# A three-helix minibinder against dephospho-CoA kinase

The starting design is a 63-residue minibinder with three helices, modelled against dephospho-CoA kinase from Actinomycetota.

Starting design: SYSPEEKRRFRRFLTRIANRLRPRDRRIALRFIDILMAIDDPDEFFYYLVDWAPFVYEKLAQQ

Target: MGLTGGIGSGKSEVARLLAERGALVIDADEISRALVEPGKPALEEIIEAFGEGILTVDGVMDRAAVAELVFNDEASLARLNGIMHPRIADETARLLREAPQDTVVVYDMPLLIETGALDGWDHIIAVLAPQEERIERLARTRGMGAQEARDRMRAQVDDRARRQTADIIIDNDGTLAELEEDVDIVWTSLQFG

The two are predicted to dock like this:
Amino acid sequence: MGLTGGIGSGKSEVARLLAERGALVIDADEISRALVEPGKPALEEIIEAFGEGILTVDGVMDRAAVAELVFNDEASLARLNGIMHPRIADETARLLREAPQDTVVVYDMPLLIETGALDGWDHIIAVLAPQEERIERLARTRGMGAQEARDRMRAQVDDRARRQTADIIIDNDGTLAELEEDVDIVWTSLQFG
Amino acid sequence: SYSPEEKRRFRRFLTRIANRLRPRDRRIALRFIDILMAIDDPDEFFYYLVDWAPFVYEKLAQQ
Repeated sequence: MGLTGGIGSGKSEVARLLAERGALVIDADEISRALVEPGKPALEEIIEAFGEGILTVDGVMDRAAVAELVFNDEASLARLNGIMHPRIADETARLLREAPQDTVVVYDMPLLIETGALDGWDHIIAVLAPQEERIERLARTRGMGAQEARDRMRAQVDDRARRQTADIIIDNDGTLAELEEDVDIVWTSLQFG
Repeated sequence: SYSPEEKRRFRRFLTRIANRLRPRDRRIALRFIDILMAIDDPDEFFYYLVDWAPFVYEKLAQQ
């Protein structure tokens, strides 16, 4: 099933709550971050392709440096894609293979609607929240300024589009306890459905 | 964070690649570029770029 939501909606909290109940959450961004940790094969291949200048003094990948290099020519961007994409796919396949039988799999896809990846889902869950609450959450949790938050929201689809596309709506407009109750309802429906 | 000039250079670079796509895929790739350009944190930018690239290159290969 697919899980989506706008920036600051609380989608990551919903994903965590589903995982606590036994869902396998597939998150390509989390997989990507883990793949390029110090000592990992993907980082070694990036170093081989782009040089040690893409490392900080602590041996951590400097993502800004890598991005700067790949914007010099299309071949560099294609090289980075050829390193990262197969490994993300392989890790996703490993997680699915190692999951217990009958595990509920949740793909955390913040841009599910924007990319038009709407086919083949048993369910699409959208996490929604009022704009003012999303701005406040981004400021509290990420230190994001209000104008940056509005710019991020403007670039994404709006909640009307999310309501029109998703099969399941979770409104995150209250307390964490209320959100947990809503996730419990959704989780129970996924067990019987 | 990236300067406005760096962001304009990145947008131009990605747009040239996206323009090679068929119209429906191109609209998706261009919206994704808009999302990328709204990101100020270079770490977050990098991971969205890693999501953008396979979408585009897979679609180009299918053409």

Binder helix 1 lies against the target's Glu68, Phe71 and Glu74. Helix 2 meets the target's Leu111 and Thr115, and the following loop reaches its Glu148 and Arg152. Helix 3 runs across the target from Arg63 to His85.

All structures and outcomes here are computed, and none has been confirmed by experiment. Each candidate is made from the best design so far, the incumbent, and compared with it.

## Helix 3 and the preceding loop

Q: What does E58S do, late in helix 3?

A: It comes out level in the prediction. The binder's Glu58 hydrogen-bonds to the target's His85, whereas the shorter serine makes no lasting contact. That bond appears dispensable, and the starting design remains the incumbent.

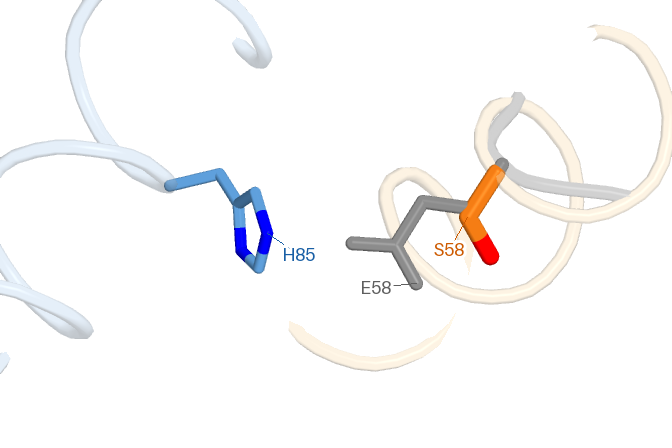
E58S beside target His85, with the old side chain gray, the new one orange and target residues blue. In every panel, a dashed line is a polar contact in that particular model; the description keeps to bonds found in a majority of the models.

Q: How does D40R/Y57F fare, in the loop and helix 3?

A: This candidate comes out ahead in the prediction and becomes the incumbent. Binder Asp40 places a negative charge near target Glu148; arginine still rests against that residue and adds a salt bridge to target Asp151. Phe57 keeps the tyrosine's contacts with target Leu77, Ala78 and Asn81 and also meets Glu74, while binder Phe32 loses target Thr115. Better charge matching or a snugger ring without its hydroxyl could each help, and this pair alone cannot separate them.

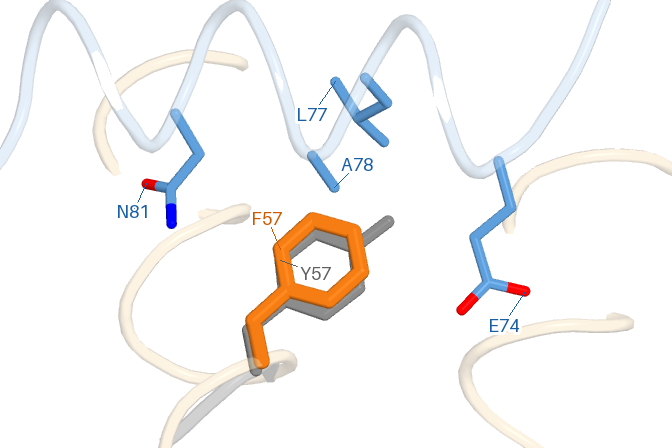
Y57F with target Glu74, Leu77, Ala78 and Asn81.

Q: What about P54A, within helix 3?

A: The prediction puts it ahead, so Ala54 joins Arg40 and Phe57 in the incumbent. Proline lies against target Asn81 and His85. Alanine keeps the His85 contact and forms a backbone hydrogen bond to Asn81, and binder Phe32 regains target Thr115. Proline has no backbone NH and strains helices, so removing it plausibly lets this stretch settle against the target.

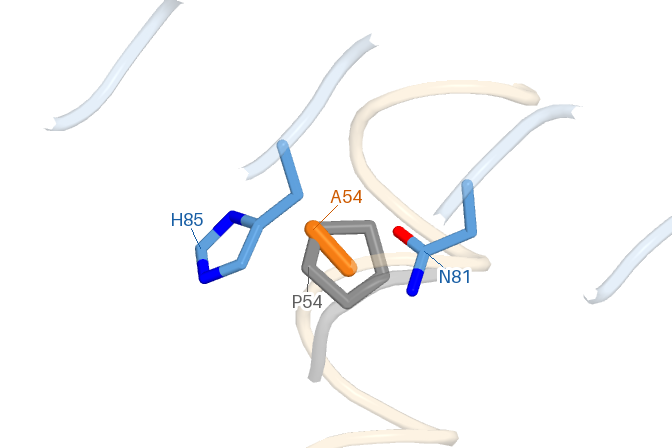
P54A with target Asn81 and His85.

## Helix 2, the N-terminus and helix 3

Q: Does L36Q, in helix 2, change anything?

A: The prediction shows a tie, and the incumbent stays. Neither leucine nor glutamine holds a contact with the target, which probably explains why a polar side chain is tolerated here.

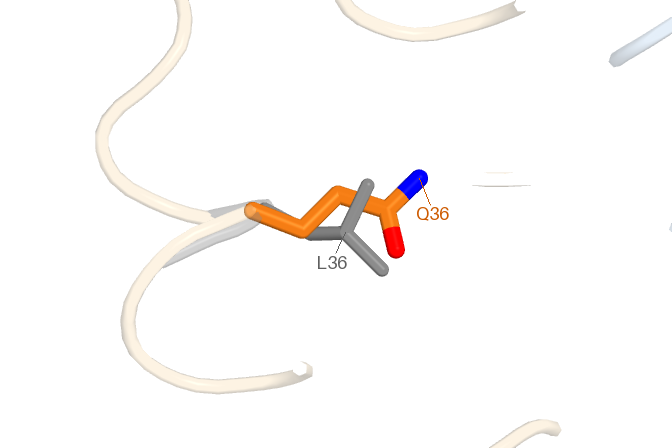
L36Q, with no target residue near enough to be drawn.

Q: Where does F32L/D51E land, across helices 2 and 3?

A: It lands level and is not kept. Binder Phe32 touches target Leu111 and Thr115, but the smaller leucine reaches only Thr115. Binder Asp51 sits near the like-charged target Asp29, while glutamate just grazes target Ala28 and Ser32. Binder Trp52 also loses target Leu77. Reduced repulsion may offset reduced packing, or neither may matter much.

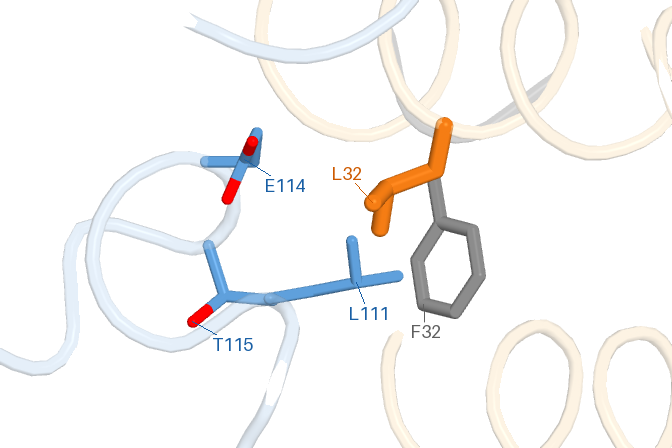
F32L with target Leu111, Glu114 and Thr115.

Q: And Y2W, near the N-terminus?

A: Candidate and incumbent come out even. In the incumbent, Tyr2 only brushes target Ala64, Ala67 and Glu68, and the larger tryptophan lies more fully against them. Extra contact from this loose end brings no predicted gain, so tyrosine stays.

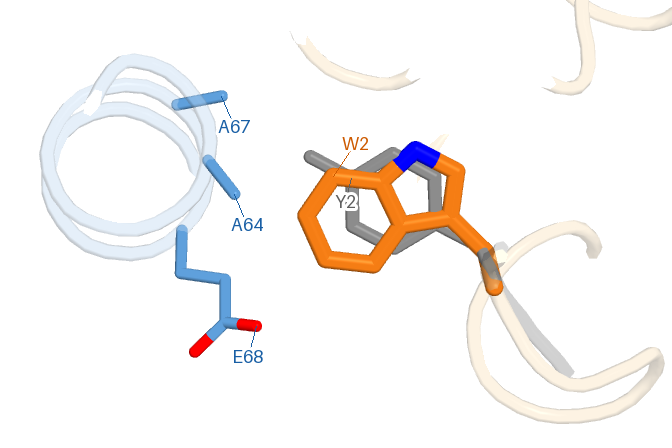
Y2W with target Ala64, Ala67 and Glu68.

Q: What follows from A54S/E58D, both in helix 3?

A: The prediction is essentially unchanged, and so is the incumbent. Ser54 preserves alanine's backbone bond to target Asn81 and its contact with His85, adding a hydrogen bond to that histidine. Position 58 hardly reaches His85 as either glutamate or aspartate. The result fits the idea that position 54 mainly needs a small residue with an ordinary backbone.

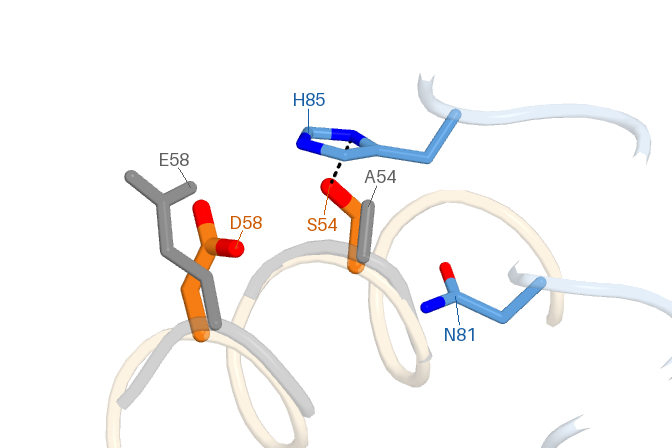
A54S/E58D with target Asn81 and His85.

## Helix 1 and the loop between helices 2 and 3

Q: How does F10W/R40D compare, in helix 1 and the loop?

A: It draws level and is set aside. Binder Phe10 rests on target Glu68 and Phe71, whereas tryptophan rests on Ala67 and Phe71. Its neighbours adjust: binder Arg9 trades its backbone bond with target Phe71 for packing, Leu14 and Phe45 lose that ring, and Phe13 gains target Asn72 and Leu77. Asp40 gives up the bridge to target Asp151 and again faces Glu148. These contacts seem able to rearrange at little net cost.

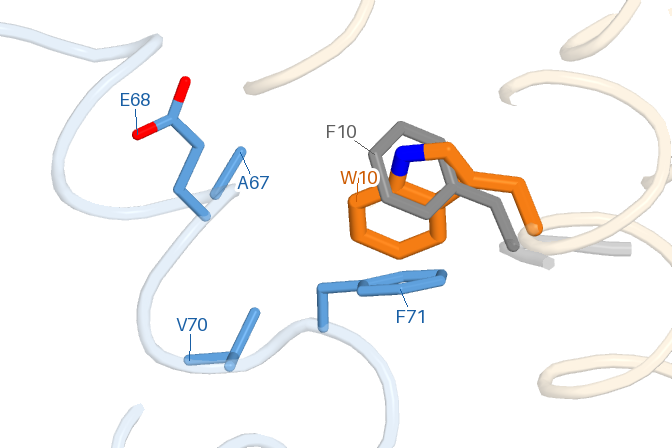
F10W with target Ala67, Glu68, Val70 and Phe71.

Q: What happens with I39E/V50H, in the loop and helix 3?

A: The candidate comes out far behind in the prediction and is dropped. Binder Ile39 leans on target Arg152, and glutamate forms a salt bridge there instead. Binder Glu44, however, loses its bridges to target Arg142 and Arg152 and pairs with Arg33. Meanwhile, His50 touches target His85 as well as the Met84 that valine meets. The new glutamate may displace Glu44, or a bulky, polar histidine may fit poorly beside methionine; neither replacement is isolated.

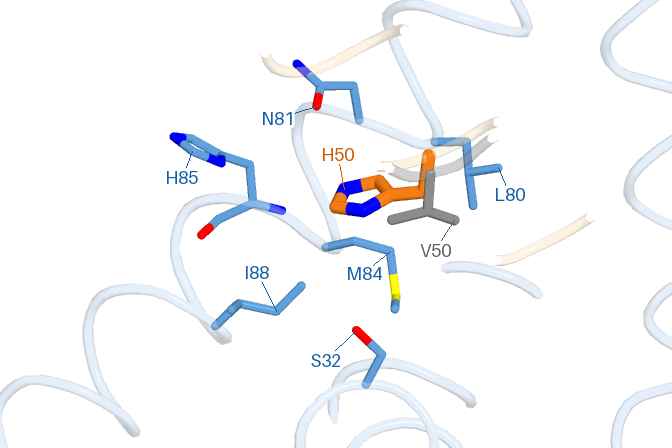
V50H with target Leu80, Asn81, Met84, His85 and Ile88 among its neighbours.

Q: Does E6V/F10M, both in helix 1, shift the result?

A: It finishes neither ahead nor behind, and the incumbent holds. Valine removes binder Glu6's negative charge from beside target Glu68 but makes no stable contact itself. Met10 keeps phenylalanine's contact with target Phe71 and loses Glu68. Position 10 apparently accepts several large hydrophobic side chains.

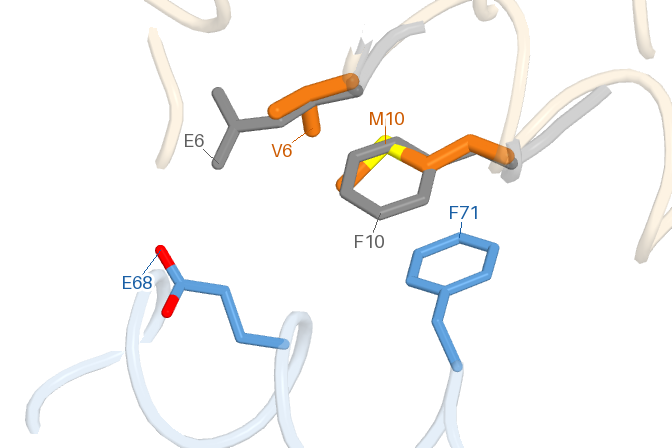
E6V/F10M with target Glu68 and Phe71.

Q: What does R40D do by itself in the loop?

A: It comes out level, and Arg40 stays. The salt bridge to target Asp151 disappears and the like charge beside target Glu148 returns, with no apparent penalty. This suggests that Y57F supplies most of the gain from D40R/Y57F, although Ala54 is now present too.

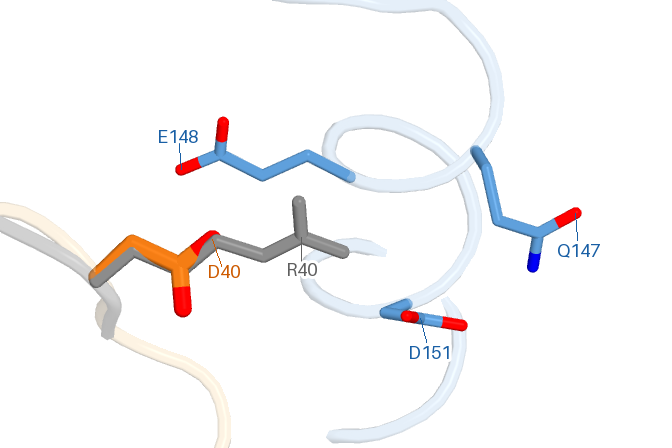
R40D with target Gln147, Glu148 and Asp151.

Q: And R40H, at the same position?

A: The prediction again finds little difference, so the incumbent stands. Histidine lacks arginine's bridge to target Asp151, but touches and hydrogen-bonds to target Glu148. Arginine, aspartate and histidine all fare alike, perhaps because water screens charges at this edge of the interface.

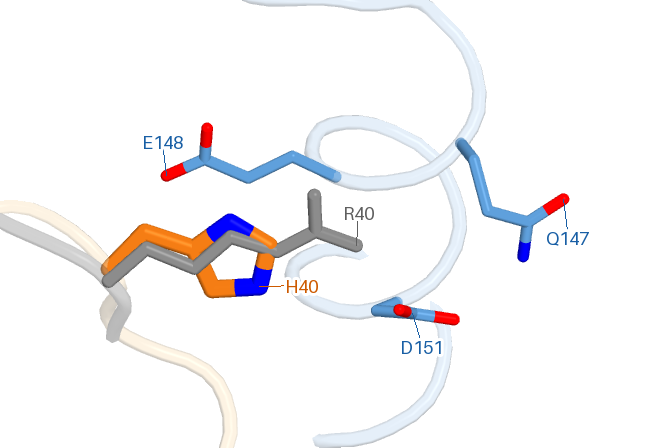
R40H with target Gln147, Glu148 and Asp151.

Q: How does R9L fare in helix 1?

A: It ties with the incumbent and is not carried forward. Binder Arg9 forms a salt bridge with target Glu68 and a hydrogen bond to the backbone of target Phe71. Leucine makes no persistent contact, so these convincing-looking polar links seem to contribute little.

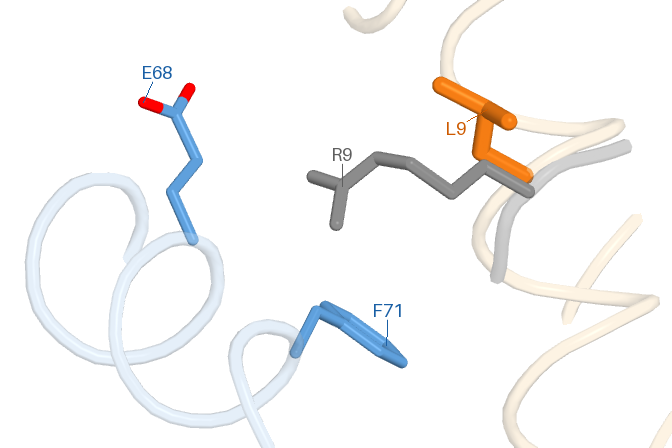
R9L with target Glu68 and Phe71.

## Around the start of helix 3

Q: What comes of R9D/F46I, in helices 1 and 3?

A: It falls far behind in the prediction and is discarded. Binder Phe46 sits among target Met61, Arg63, Val66 and Leu80. Isoleucine keeps Arg63 and Val66 and gains Ala67, but misses Met61 and Leu80. Asp9 loses arginine's polar links and simply touches target Phe71. Binder Phe13 and Leu14 leave that ring, while Phe13 gains target Asn72 and Val50 gains target Leu80.

Since R9L is tolerated, an underfilled pocket at position 46 is a likely cause. Aspartate also brings negative charge to an acidic part of the target, however, so it may share the blame.

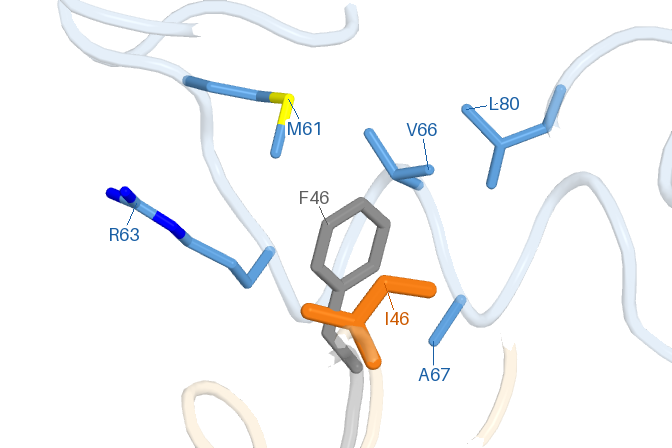
F46I with target Met61, Arg63, Val66, Ala67 and Leu80.

Q: What is the effect of P42S/F45P, early in helix 3?

A: The prediction leaves it far behind, and the incumbent is retained. Binder Pro42 only skims target Ala64, while Phe45 lies against target Phe71. The candidate cannot be placed reliably on the target, so its contacts are unknown. Proline at 45 removes an aromatic partner and may distort the helix, though losing the helix-starting Pro42 could also matter.

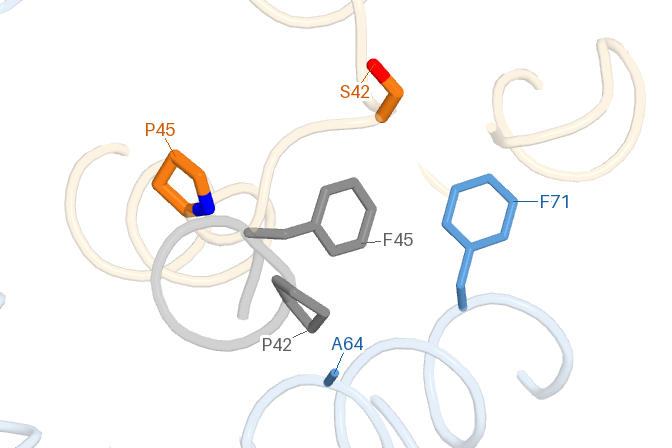
P42S/F45P with target Ala64 and Phe71.

Q: How does I39V compare, in the loop?

A: The two come out level, and Ile39 stays. Valine rests against target Arg152 as isoleucine does. Binder Tyr48 gains a hydrogen bond to that arginine and Leu49 gains target Ala67, without a predicted benefit. A slightly smaller hydrophobic residue appears sufficient here.

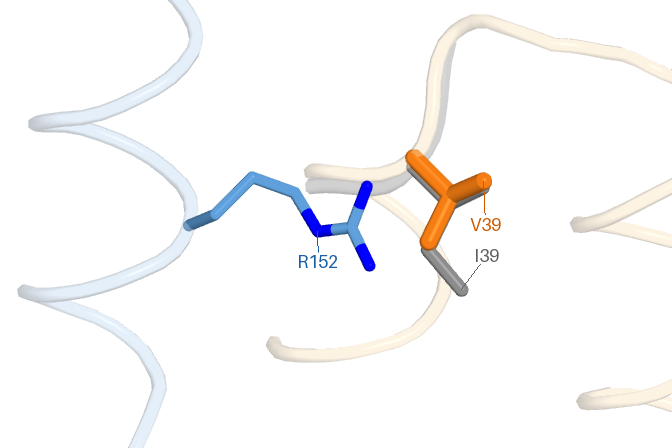
I39V with target Arg152.

## The resulting design

The overall best carries D40R/P54A/Y57F. It comes out far ahead of the starting design in the prediction, with a confidently modelled interface.

Final design: SYSPEEKRRFRRFLTRIANRLRPRDRRIALRFIDILMAIRDPDEFFYYLVDWAAFVFEKLAQQ

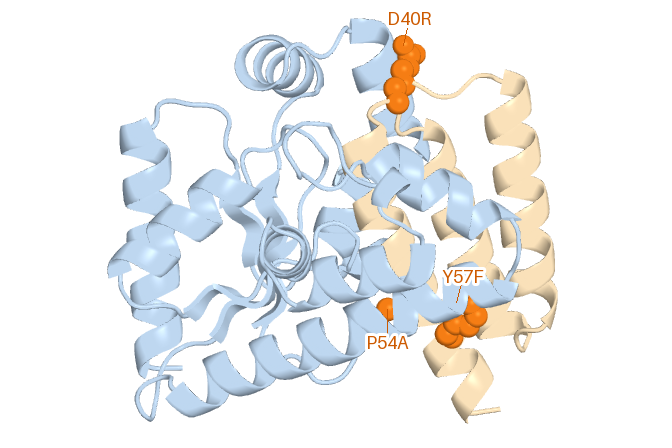
The final complex, with the target pale blue, the binder pale orange and side chains that differ from the start shown as orange spheres.

## What this target wants

The predictions favor an intact helix 3 as the core of the interface. Binder position 54 suits a small residue, alanine or serine, whose backbone can bond to target Asn81. Position 57 appears to prefer phenylalanine over tyrosine against target Glu74, Leu77, Ala78 and Asn81.

They also favor keeping binder Phe45 against target Phe71, Phe46 in the pocket by target Met61 and Leu80, Val50 against target Met84, and a branched hydrophobic residue at 39, with Glu44 paired to target Arg142 and Arg152. The evidence for these comes mainly from paired replacements, so individual contributions remain uncertain.

Binder positions 2, 6, 10, 36, 40 and 58 tolerate the alternatives tried, as does position 9 with leucine, and extra contacts at these edges bring no clear predicted reward. The predictions argue against proline at 54 and against the combinations I39E/V50H, R9D/F46I and P42S/F45P. By inference, avoid breaking helix 3, shrinking its aromatic anchor at 46, or putting polar and charged side chains where it and the preceding loop rely on hydrophobic packing.